# Reading the interface of a minibinder on a nucleotidyl transferase domain

The binder covers a surface that runs from a leucine-rich helix, across a short strand, to a neighbouring loop, with charged residues along its edges. The target is a polymerase nucleotidyl transferase domain-containing protein from the Terrabacteria group.

Target sequence: MKRREHTLQEFADPIQEREYIRAALRKHLPELQQRYRVRALWLFGSHARGEQRRHSDIDVLVDFSETPSLLELARLQQELTRLLSKRVDLALKDTLKPNIAKRILKEAILI

The starting binder, 66 residues in three helices: MEEKYEEDKEEFLKIMEEILENAGITSEEFRELLELVASIAKNTKVDFSWFVKQAKELYEELKKRR

Backbone model:
């Protein structure tokens, strides 16, 4: 048996990386909803457009069923970063300027 | 509009600095909040007025730990 390829998340194609991220988030969404009171998650930004570079941060938009504390928000961002093995920049839907929120939602991919 | 953005951002950062220096948070909480603040501070699209409100609420919550 040859030595295994150990690059578990190496993606030659940005679309393939995007689909991996979508699948990973979808798999854990029930836990995130229960633990953090997440109502909805979206992927947006360069990863949603398939334009990300290798080390681009992952932009995730979140909507909560109840307003989180800052500690809860910090924990969610850290959890998503750990889950995806790549830095996640978490955006709260209700904290975005209205015109920016509309633009983001047009490109956003609902998880 | 942009003046309010900068004022709210400065107020948010000042409150968070006070929280991070507060002896009532754990080392884990310190690291978590520091990472969040770094992420928020880089974002030019955020309405900081919400974050100011949440920071004030967190500060009041932490005072109850004494």
């Amino acid at each position: 048996m040859k030595r295994r390829e150990h690059t578990l998340q190496e993606f030659a194609d940005p679309i393939q990386e995007r689909e991996y991220i979508r699948a990973a988030l979808r798999k854990h969404l029930p836990e995130l909803q229960q633990r953090y009171r997440v109502r909805a998650l979206w992927l947006f930004g360069s990863h949603a457009r398939g334009e990300q570079r290798r080390h681009s941060d992952i932009d995730v938009l979140v909507d909560f069923s109840e307003t989180p504390s800052l500690l809860e928000l910090a924990r969610l961002q850290q959890e998503l970063t750990r889950l995806l093995s790549k830095r996640v920049d978490l955006a709260l839907k209700d904290t975005l300027k209205p015109n920016i929120a509309k633009r983001i939602l047009k490109e956003a991919i609902l998880i | 509009m942009e003046e309010k953005y900068e004022e709210d951002k400065e107020e948010f950062l000042k409150i968070m600095e006070e929280i991070l220096e507060n002896a009532g948070i754990t080392s884990e909480e310190f690291r978590e909040l520091l990472e969040l603040v770094a992420s928020i501070a880089k974002n030019t699209k955020v309405d900081f007025s919400w974050f100011v409100k949440q920071a004030k609420e967190l500060y009041e919550e932490l005072k109850k730990r004494r």

All structures here are computed, so every effect on binding is a prediction rather than a measurement. Each candidate is compared with the parent, the best design so far. Mutations are always in the binder, and the partners they touch belong to the target.

## 1. L33V + W50M

Binder Leu33, in helix 2, rests on target Leu70 and Leu71. Trp50, in helix 3, lies against Thr67, Leu92 and Thr95. Does this candidate gain or lose predicted affinity?

Result: It loses a great deal. No reliable binding arrangement emerges. Both replacements are smaller, which probably leaves the hydrophobic surface poorly covered.

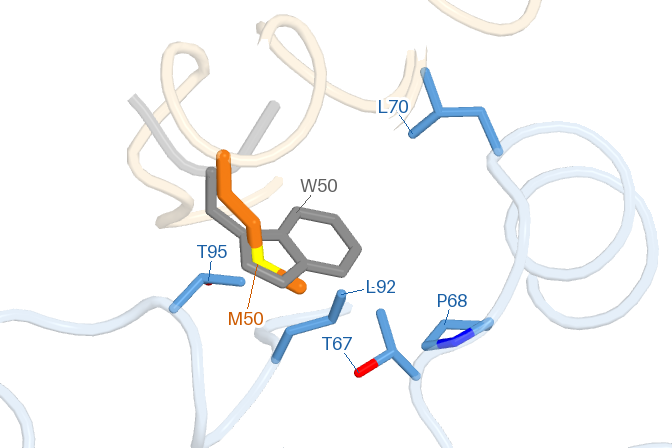
W50M near target Thr67, Leu70, Leu92 and Thr95, with the old side chain gray, the new one orange and target residues blue. Each close-up shows one of several predicted models, with close polar atoms joined by dashes; a bond that most other predictions lack is treated as absent in the text.

## 2. L36F + Q54K

Leu36, in helix 2, meets target Leu70, Leu73 and Ala74, while Gln54, in helix 3, touches Leu70. How would you characterise the effect on modelled binding?

Result: Favourable, and this becomes the parent. Phe36 keeps the leucine's partners and reaches Gln77. Lys54 stays against Leu70 and hydrogen-bonds to the Pro68 backbone. Elsewhere, binder Tyr5 and Thr44 engage target Lys97. Either mutation could account for the gain.

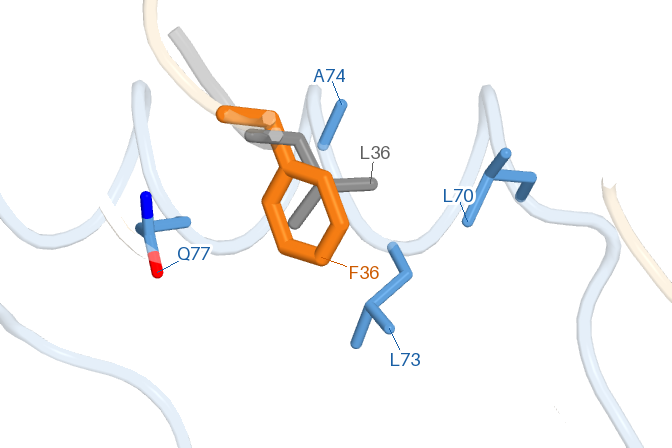
L36F with target Leu70, Leu73, Ala74 and Gln77.

## 3. E32Y + I40L

Glu32, in helix 2, forms a salt bridge with target Arg75; Ile40, further along, has no lasting partner. What is your verdict: help, hindrance or neither?

Result: A predicted help, and both mutations carry forward. Tyr32 gives up the salt bridge but lies across Ala74, Arg75 and Gln78, while Leu40 stays out of contact. Broader packing may outweigh an exposed charge pair, though the mutations are not separated.

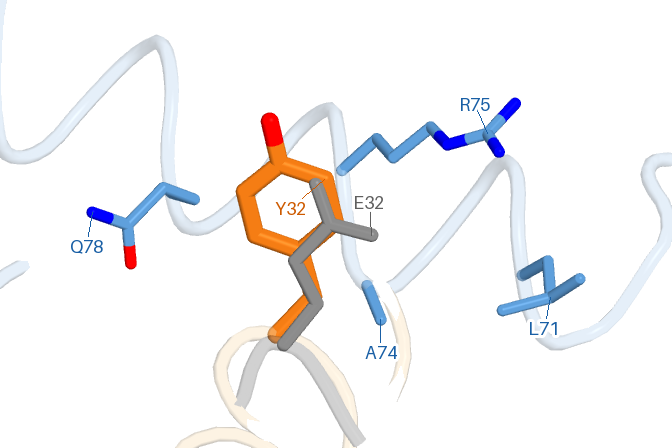
E32Y with target Leu71, Ala74, Arg75 and Gln78.

## 4. M16I + Y32M

Met16, in helix 1, reaches target Leu70, and Tyr32 covers Ala74, Arg75 and Gln78. Is affinity expected to rise or fall?

Result: Neither, in the model, so the parent stays. Ile16 only grazes Leu70, and Met32 keeps Arg75 and Gln78. Position 32 apparently does not need an aromatic ring.

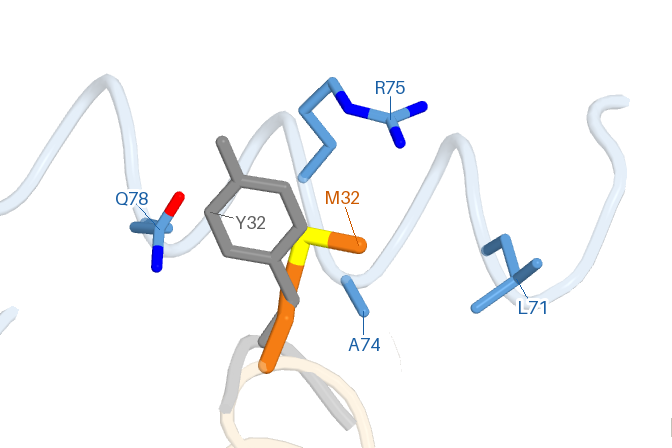
Y32M with target Leu71, Ala74, Arg75 and Gln78.

## 5. F36Q + V46W

Phe36 sits on target Leu70, Leu73, Ala74 and Gln77. Val46, in the loop after helix 2, brushes Thr95, Leu96 and Lys97. What happens to modelled binding?

Result: It suffers badly. Trp46 finds Ala91, Leu96, Ile100 and Ile104, but the binder shifts and Gln36 merely skims Gln77. New loop contacts seem unable to compensate for a polar residue over the leucines, and the bulky tryptophan may itself displace the binder.

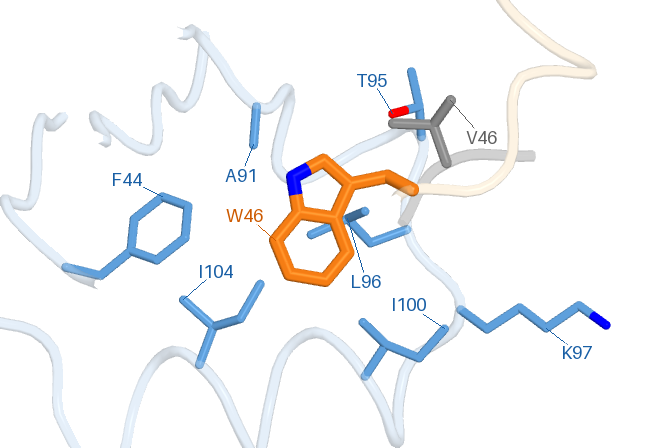
V46W with target Ala91, Leu96, Ile100 and Ile104.

## 6. Y5H + Y32Q + F51M

Tyr5, in helix 1, leans on target Lys97, and Tyr32 on Ala74, Arg75 and Gln78. Phe51, in helix 3, contacts Leu70, Leu73 and Thr95. Help, hindrance or neither?

Result: A large predicted hindrance. Gln32 hydrogen-bonds to Arg75 and Gln78, but His5 loses Lys97 and Met51 hardly reaches the leucines. Lost nonpolar packing plausibly costs more than exposed hydrogen bonds repay.

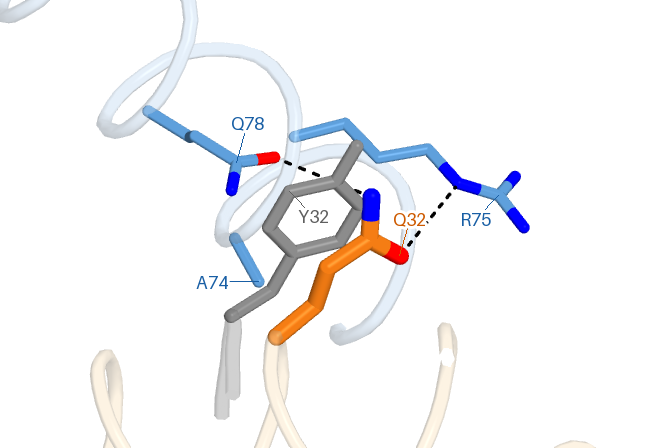
Y32Q with target Ala74, Arg75 and Gln78.

## 7. E29K + F51A

Glu29, in helix 2, touches target Leu71 and pairs with Arg75. Phe51 spans Leu70, Leu73 and Thr95. Does the candidate gain or lose affinity?

Result: Predicted affinity falls steeply, with no convincing placement of the binder. Lysine would put a positive charge near Arg75, and alanine would leave a hollow where the ring was. Either could be responsible.

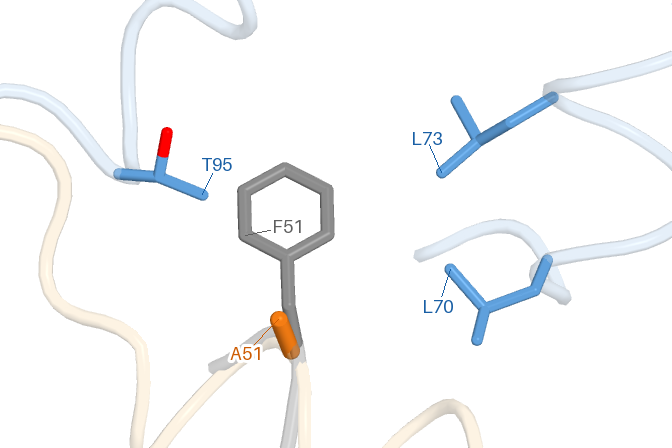
F51A with target Leu70, Leu73 and Thr95.

## 8. F36W + D47Y + K54H

Phe36 lies on the target helix. Asp47, in the loop, makes a backbone-to-backbone hydrogen bond with target Thr95, and Lys54 bonds to the Pro68 backbone. How would you describe the effect?

Result: Strongly unfavourable for predicted binding. The model settles on no dependable complex. Larger rings at 36 and 47 may crowd the interface, and histidine lacks lysine's reach.

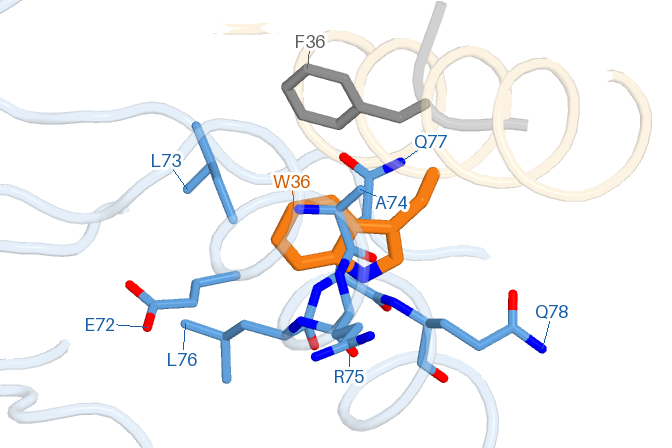
F36W laid onto the parent's pose, with target Leu73, Ala74 and Gln77.

## 9. E35T + K45R + K54L

Glu35, in helix 2, grazes target Gln77, Gln78 and Arg87. Lys45, in the loop, rests on Ile100 and bonds backbone to backbone with Lys97. Lys54 meets Pro68 and Leu70. Your verdict?

Result: A predicted hindrance. Arg45 gains salt bridges with Asp59 and Asp89, and Thr35 remains marginal. Leu54, however, cannot donate the side-chain hydrogen bond to Pro68, and binder Trp50 slips off Pro68, Leu73 and Leu92. A loosened helix 3 may outweigh the new charge pairs.

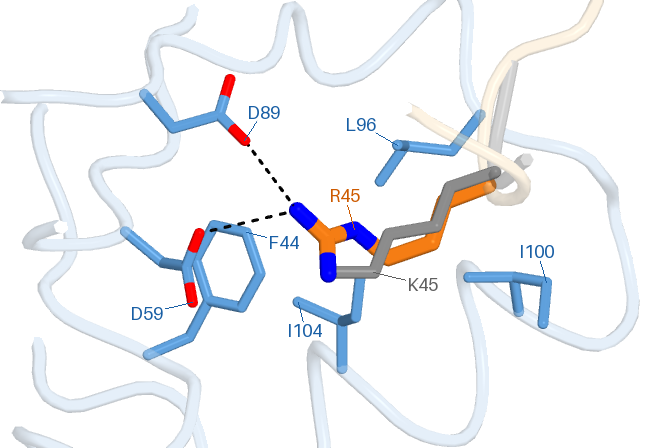
K45R with target Phe44, Asp59, Asp89 and Ile100.

## 10. E35D + L58R

Glu35 is at the fringe of target Gln77, Gln78 and Arg87, while Leu58, in helix 3, touches Leu71. Is affinity gained or lost?

Result: Neither, by prediction, and the parent is kept. Asp35 hydrogen-bonds to Gln78 and pairs with Arg87, while Arg58 leaves Leu71. The changes may cancel, or both positions may matter little.

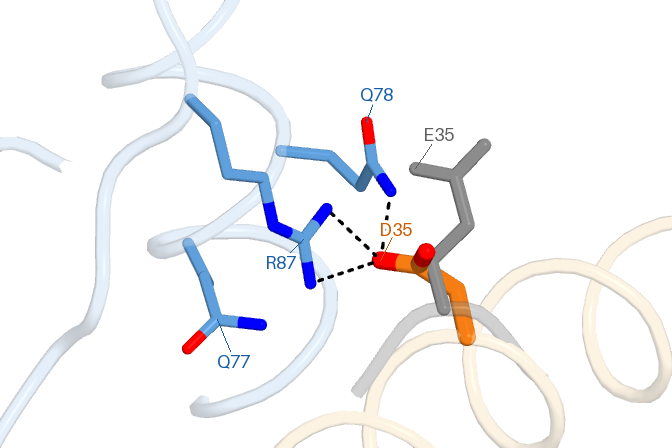
E35D with target Gln77, Gln78 and Arg87.

## 11. L33I + E35K

Leu33 rests on target Leu71, and Glu35 lies loosely near Gln77, Gln78 and Arg87. What is the effect on computed binding?

Result: Unfavourable. Ile33 still touches Leu71 and Lys35 remains peripheral, so the contacts do not explain the loss. Isoleucine's early branching may suit this helical site less well.

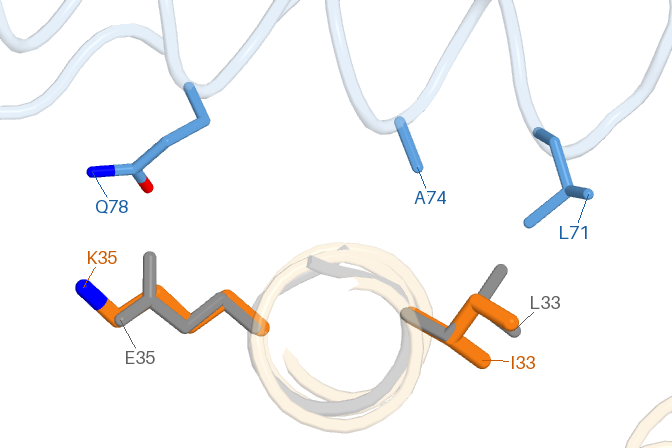
L33I + E35K with target Leu71, Ala74 and Gln78.

## 12. Y5E + E35L + S39A

Tyr5 touches target Lys97, and Glu35 skirts the interface. Ser39, in helix 2, hydrogen-bonds to Asp89 on the target strand. Do these mutations help or hinder?

Result: They hinder predicted binding severely. Glu5 forms a salt bridge with Lys97 and Leu35 settles on Gln78, but Ala39 has no hydroxyl to offer Asp89. That lost bond is a likely cause, as is the missing tyrosine ring.

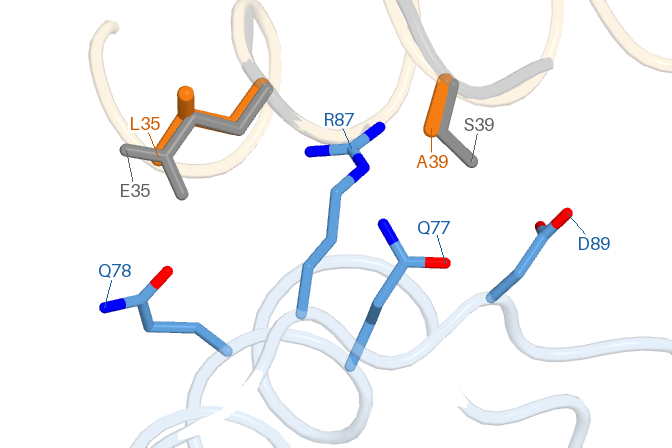
E35L + S39A with target Gln77, Gln78, Arg87 and Asp89.

## 13. S39E + D47Y

Ser39 bonds to target Asp89, and the Asp47 backbone to Thr95. Would you expect a gain or a loss of affinity?

Result: A large predicted loss, without a credible bound arrangement. Glutamate would bring a longer, negative side chain up to Asp89. Tyr47 also appears in candidate 8, so it remains a suspect too.

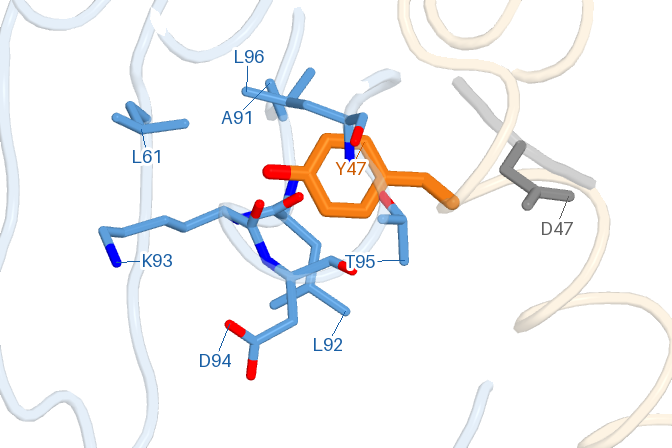
D47Y laid onto the parent's pose, with target Leu92, Asp94, Thr95 and Leu96.

## 14. E35R + K45E

Glu35 has only glancing contacts, while Lys45 meets target Ile100 and the Lys97 backbone. How do two charge reversals affect modelled binding?

Result: It is essentially unaltered, and the parent stands. Arg35 stays at the margin, and Glu45 keeps both Ile100 and the backbone bond. Neither position seems to demand a particular charge, which casts some suspicion on Ile33 in candidate 11.

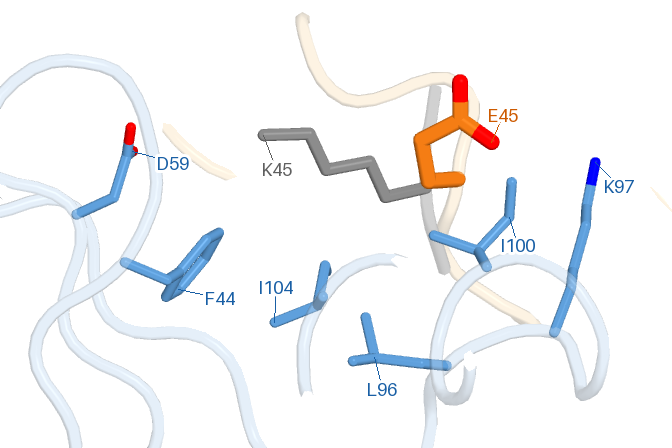
K45E with target Asp59, Lys97 and Ile100.

## 15. V46T + F51Q

Val46 lightly touches target Thr95, Leu96 and Lys97; Phe51 covers Leu70, Leu73 and Thr95. A help, a hindrance or neither?

Result: A major hindrance in the model. Thr46 rests on Thr95, but Gln51 holds no lasting contact. Together with the methionine and alanine candidates, this suggests that the site needs phenylalanine's broad nonpolar face.

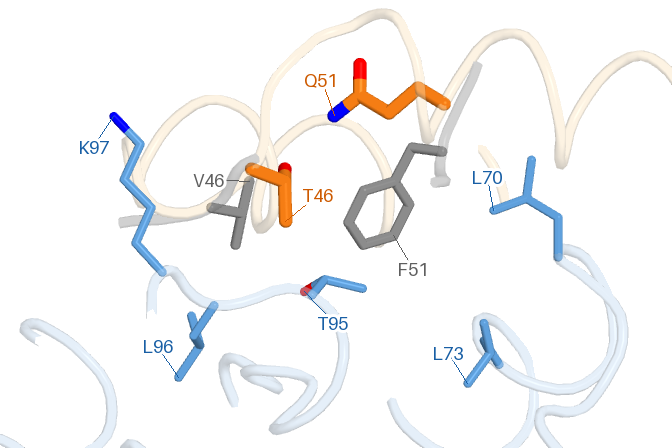
V46T + F51Q with target Leu70, Leu73 and Thr95.

## 16. E29R + K54P

Glu29 pairs with target Arg75 beside Leu71, and Lys54 engages Pro68 and Leu70. Which way does predicted affinity move?

Result: Sharply down, and no trustworthy complex forms. Arginine would face a like charge, while proline would remove the Pro68 bond and probably distort helix 3.

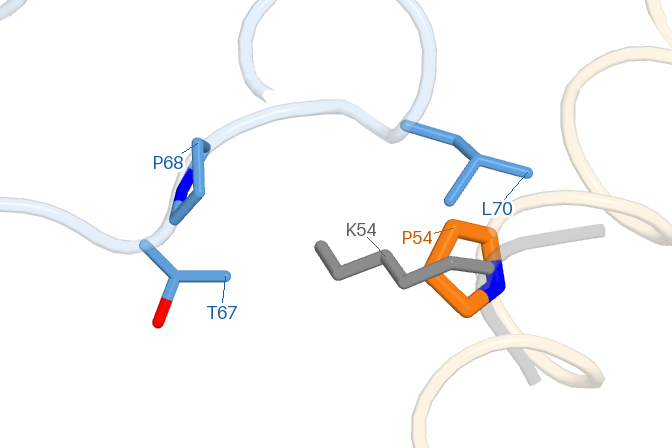
K54P laid onto the parent's pose, with target Thr67, Pro68 and Leu70.

## 17. Y32M + F36L + K45A

Tyr32 and Phe36 cover the target helix between Leu70 and Gln78, and Lys45 meets Lys97 and Ile100. How would you characterise the effect?

Result: Favourable for predicted binding, giving a new parent. Met32 keeps the tyrosine's partners, Leu36 holds Leu70, Leu73 and Ala74, and Ala45 preserves the loop contacts. Binder Ser39 adds a hydrogen bond to Gln77, and binder Lys42 pairs with Asp57 and Asp89. Slimmer side chains may let helix 2 seat better, though no single mutation can be credited.

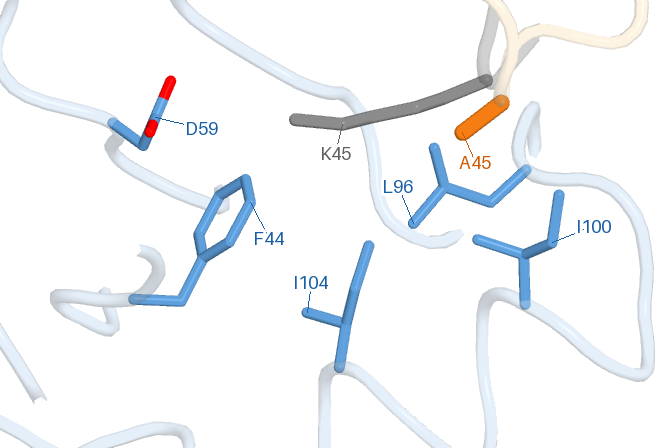
K45A with target Phe44, Leu96 and Ile100.

## 18. D47S + R66Q

Asp47 bonds through its backbone to target Thr95; Arg66, at the binder's C-terminus, has no steady partner. What is your verdict?

Result: Neither help nor hindrance is predicted, so the parent remains. Ser47 loses the Thr95 bond and Gln66 stays free. Binder Leu40 now touches Leu92, and binder Thr44 touches Ala91 and Leu96, perhaps compensating.

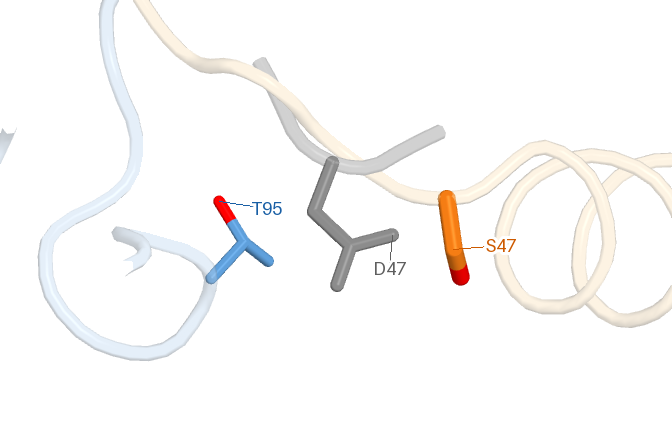
D47S with target Thr95.

## 19. Y5E + W50F

Tyr5 rests on target Lys97, and Trp50 on Pro68, Leu92 and Thr95. Does this candidate gain or lose affinity?

Result: It loses heavily in the prediction. Glu5 finds no stable partner, and Phe50 keeps only Thr95. The smaller ring seems unable to span the site, though losing Tyr5 may contribute.

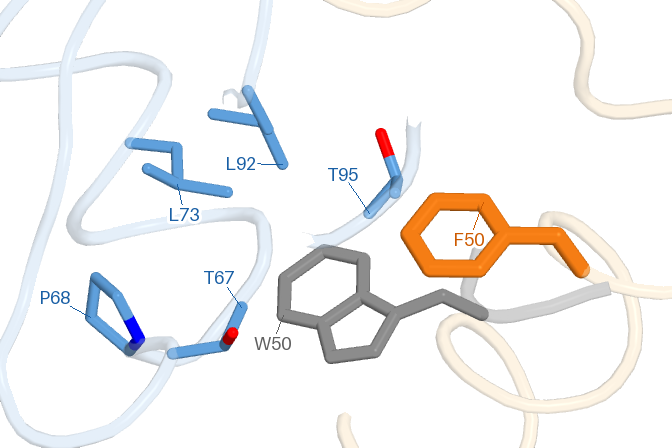
W50F with target Pro68, Leu92 and Thr95.

## What this target asks of a binder

The best design is candidate 17, which differs from the start by E32M + I40L + K45A + Q54K. It is predicted to bind far better, with a confidently modelled interface.

Its sequence: MEEKYEEDKEEFLKIMEEILENAGITSEEFRMLLELVASLAKNTAVDFSWFVKKAKELYEELKKRR

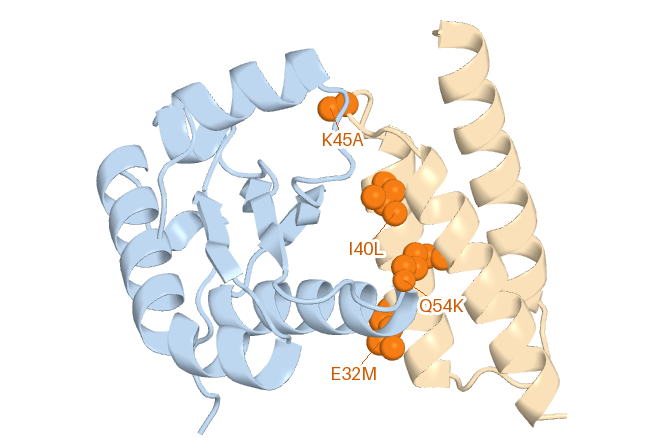
The final complex, with the target pale blue, the binder pale orange and side chains that differ from the start as orange spheres.

Because the mutations come in groups, these position-by-position lessons are inferences. The predictions favour a hydrophobic centre over target Leu70, Leu71, Leu73 and Leu92, supplied by binder Leu33, leucine or phenylalanine at 36, Trp50 and Phe51. Methionine or tyrosine at 32 covers Ala74, Arg75 and Gln78, and Tyr5 rests on Lys97.

Around that centre they favour well-placed polar groups: binder Ser39 for target Gln77 and Asp89, Lys42 for Asp57 and Asp89, and Lys54 for the Pro68 backbone. The binder's loop holds target Lys97 and Thr95 largely through its backbone, so alanine suffices at 45 and serine is tolerated at 47. Positions 35 and 58 appear more forgiving.

The predictions argue against shrinking 50 or 51, polar residues at 36 or 51, and positive charge at 29, near target Arg75. They also disfavour replacing Tyr5 or Ser39, proline within helix 3, and bulky rings at 46 or 47. A new salt bridge at the rim does not appear to repay lost packing at the centre.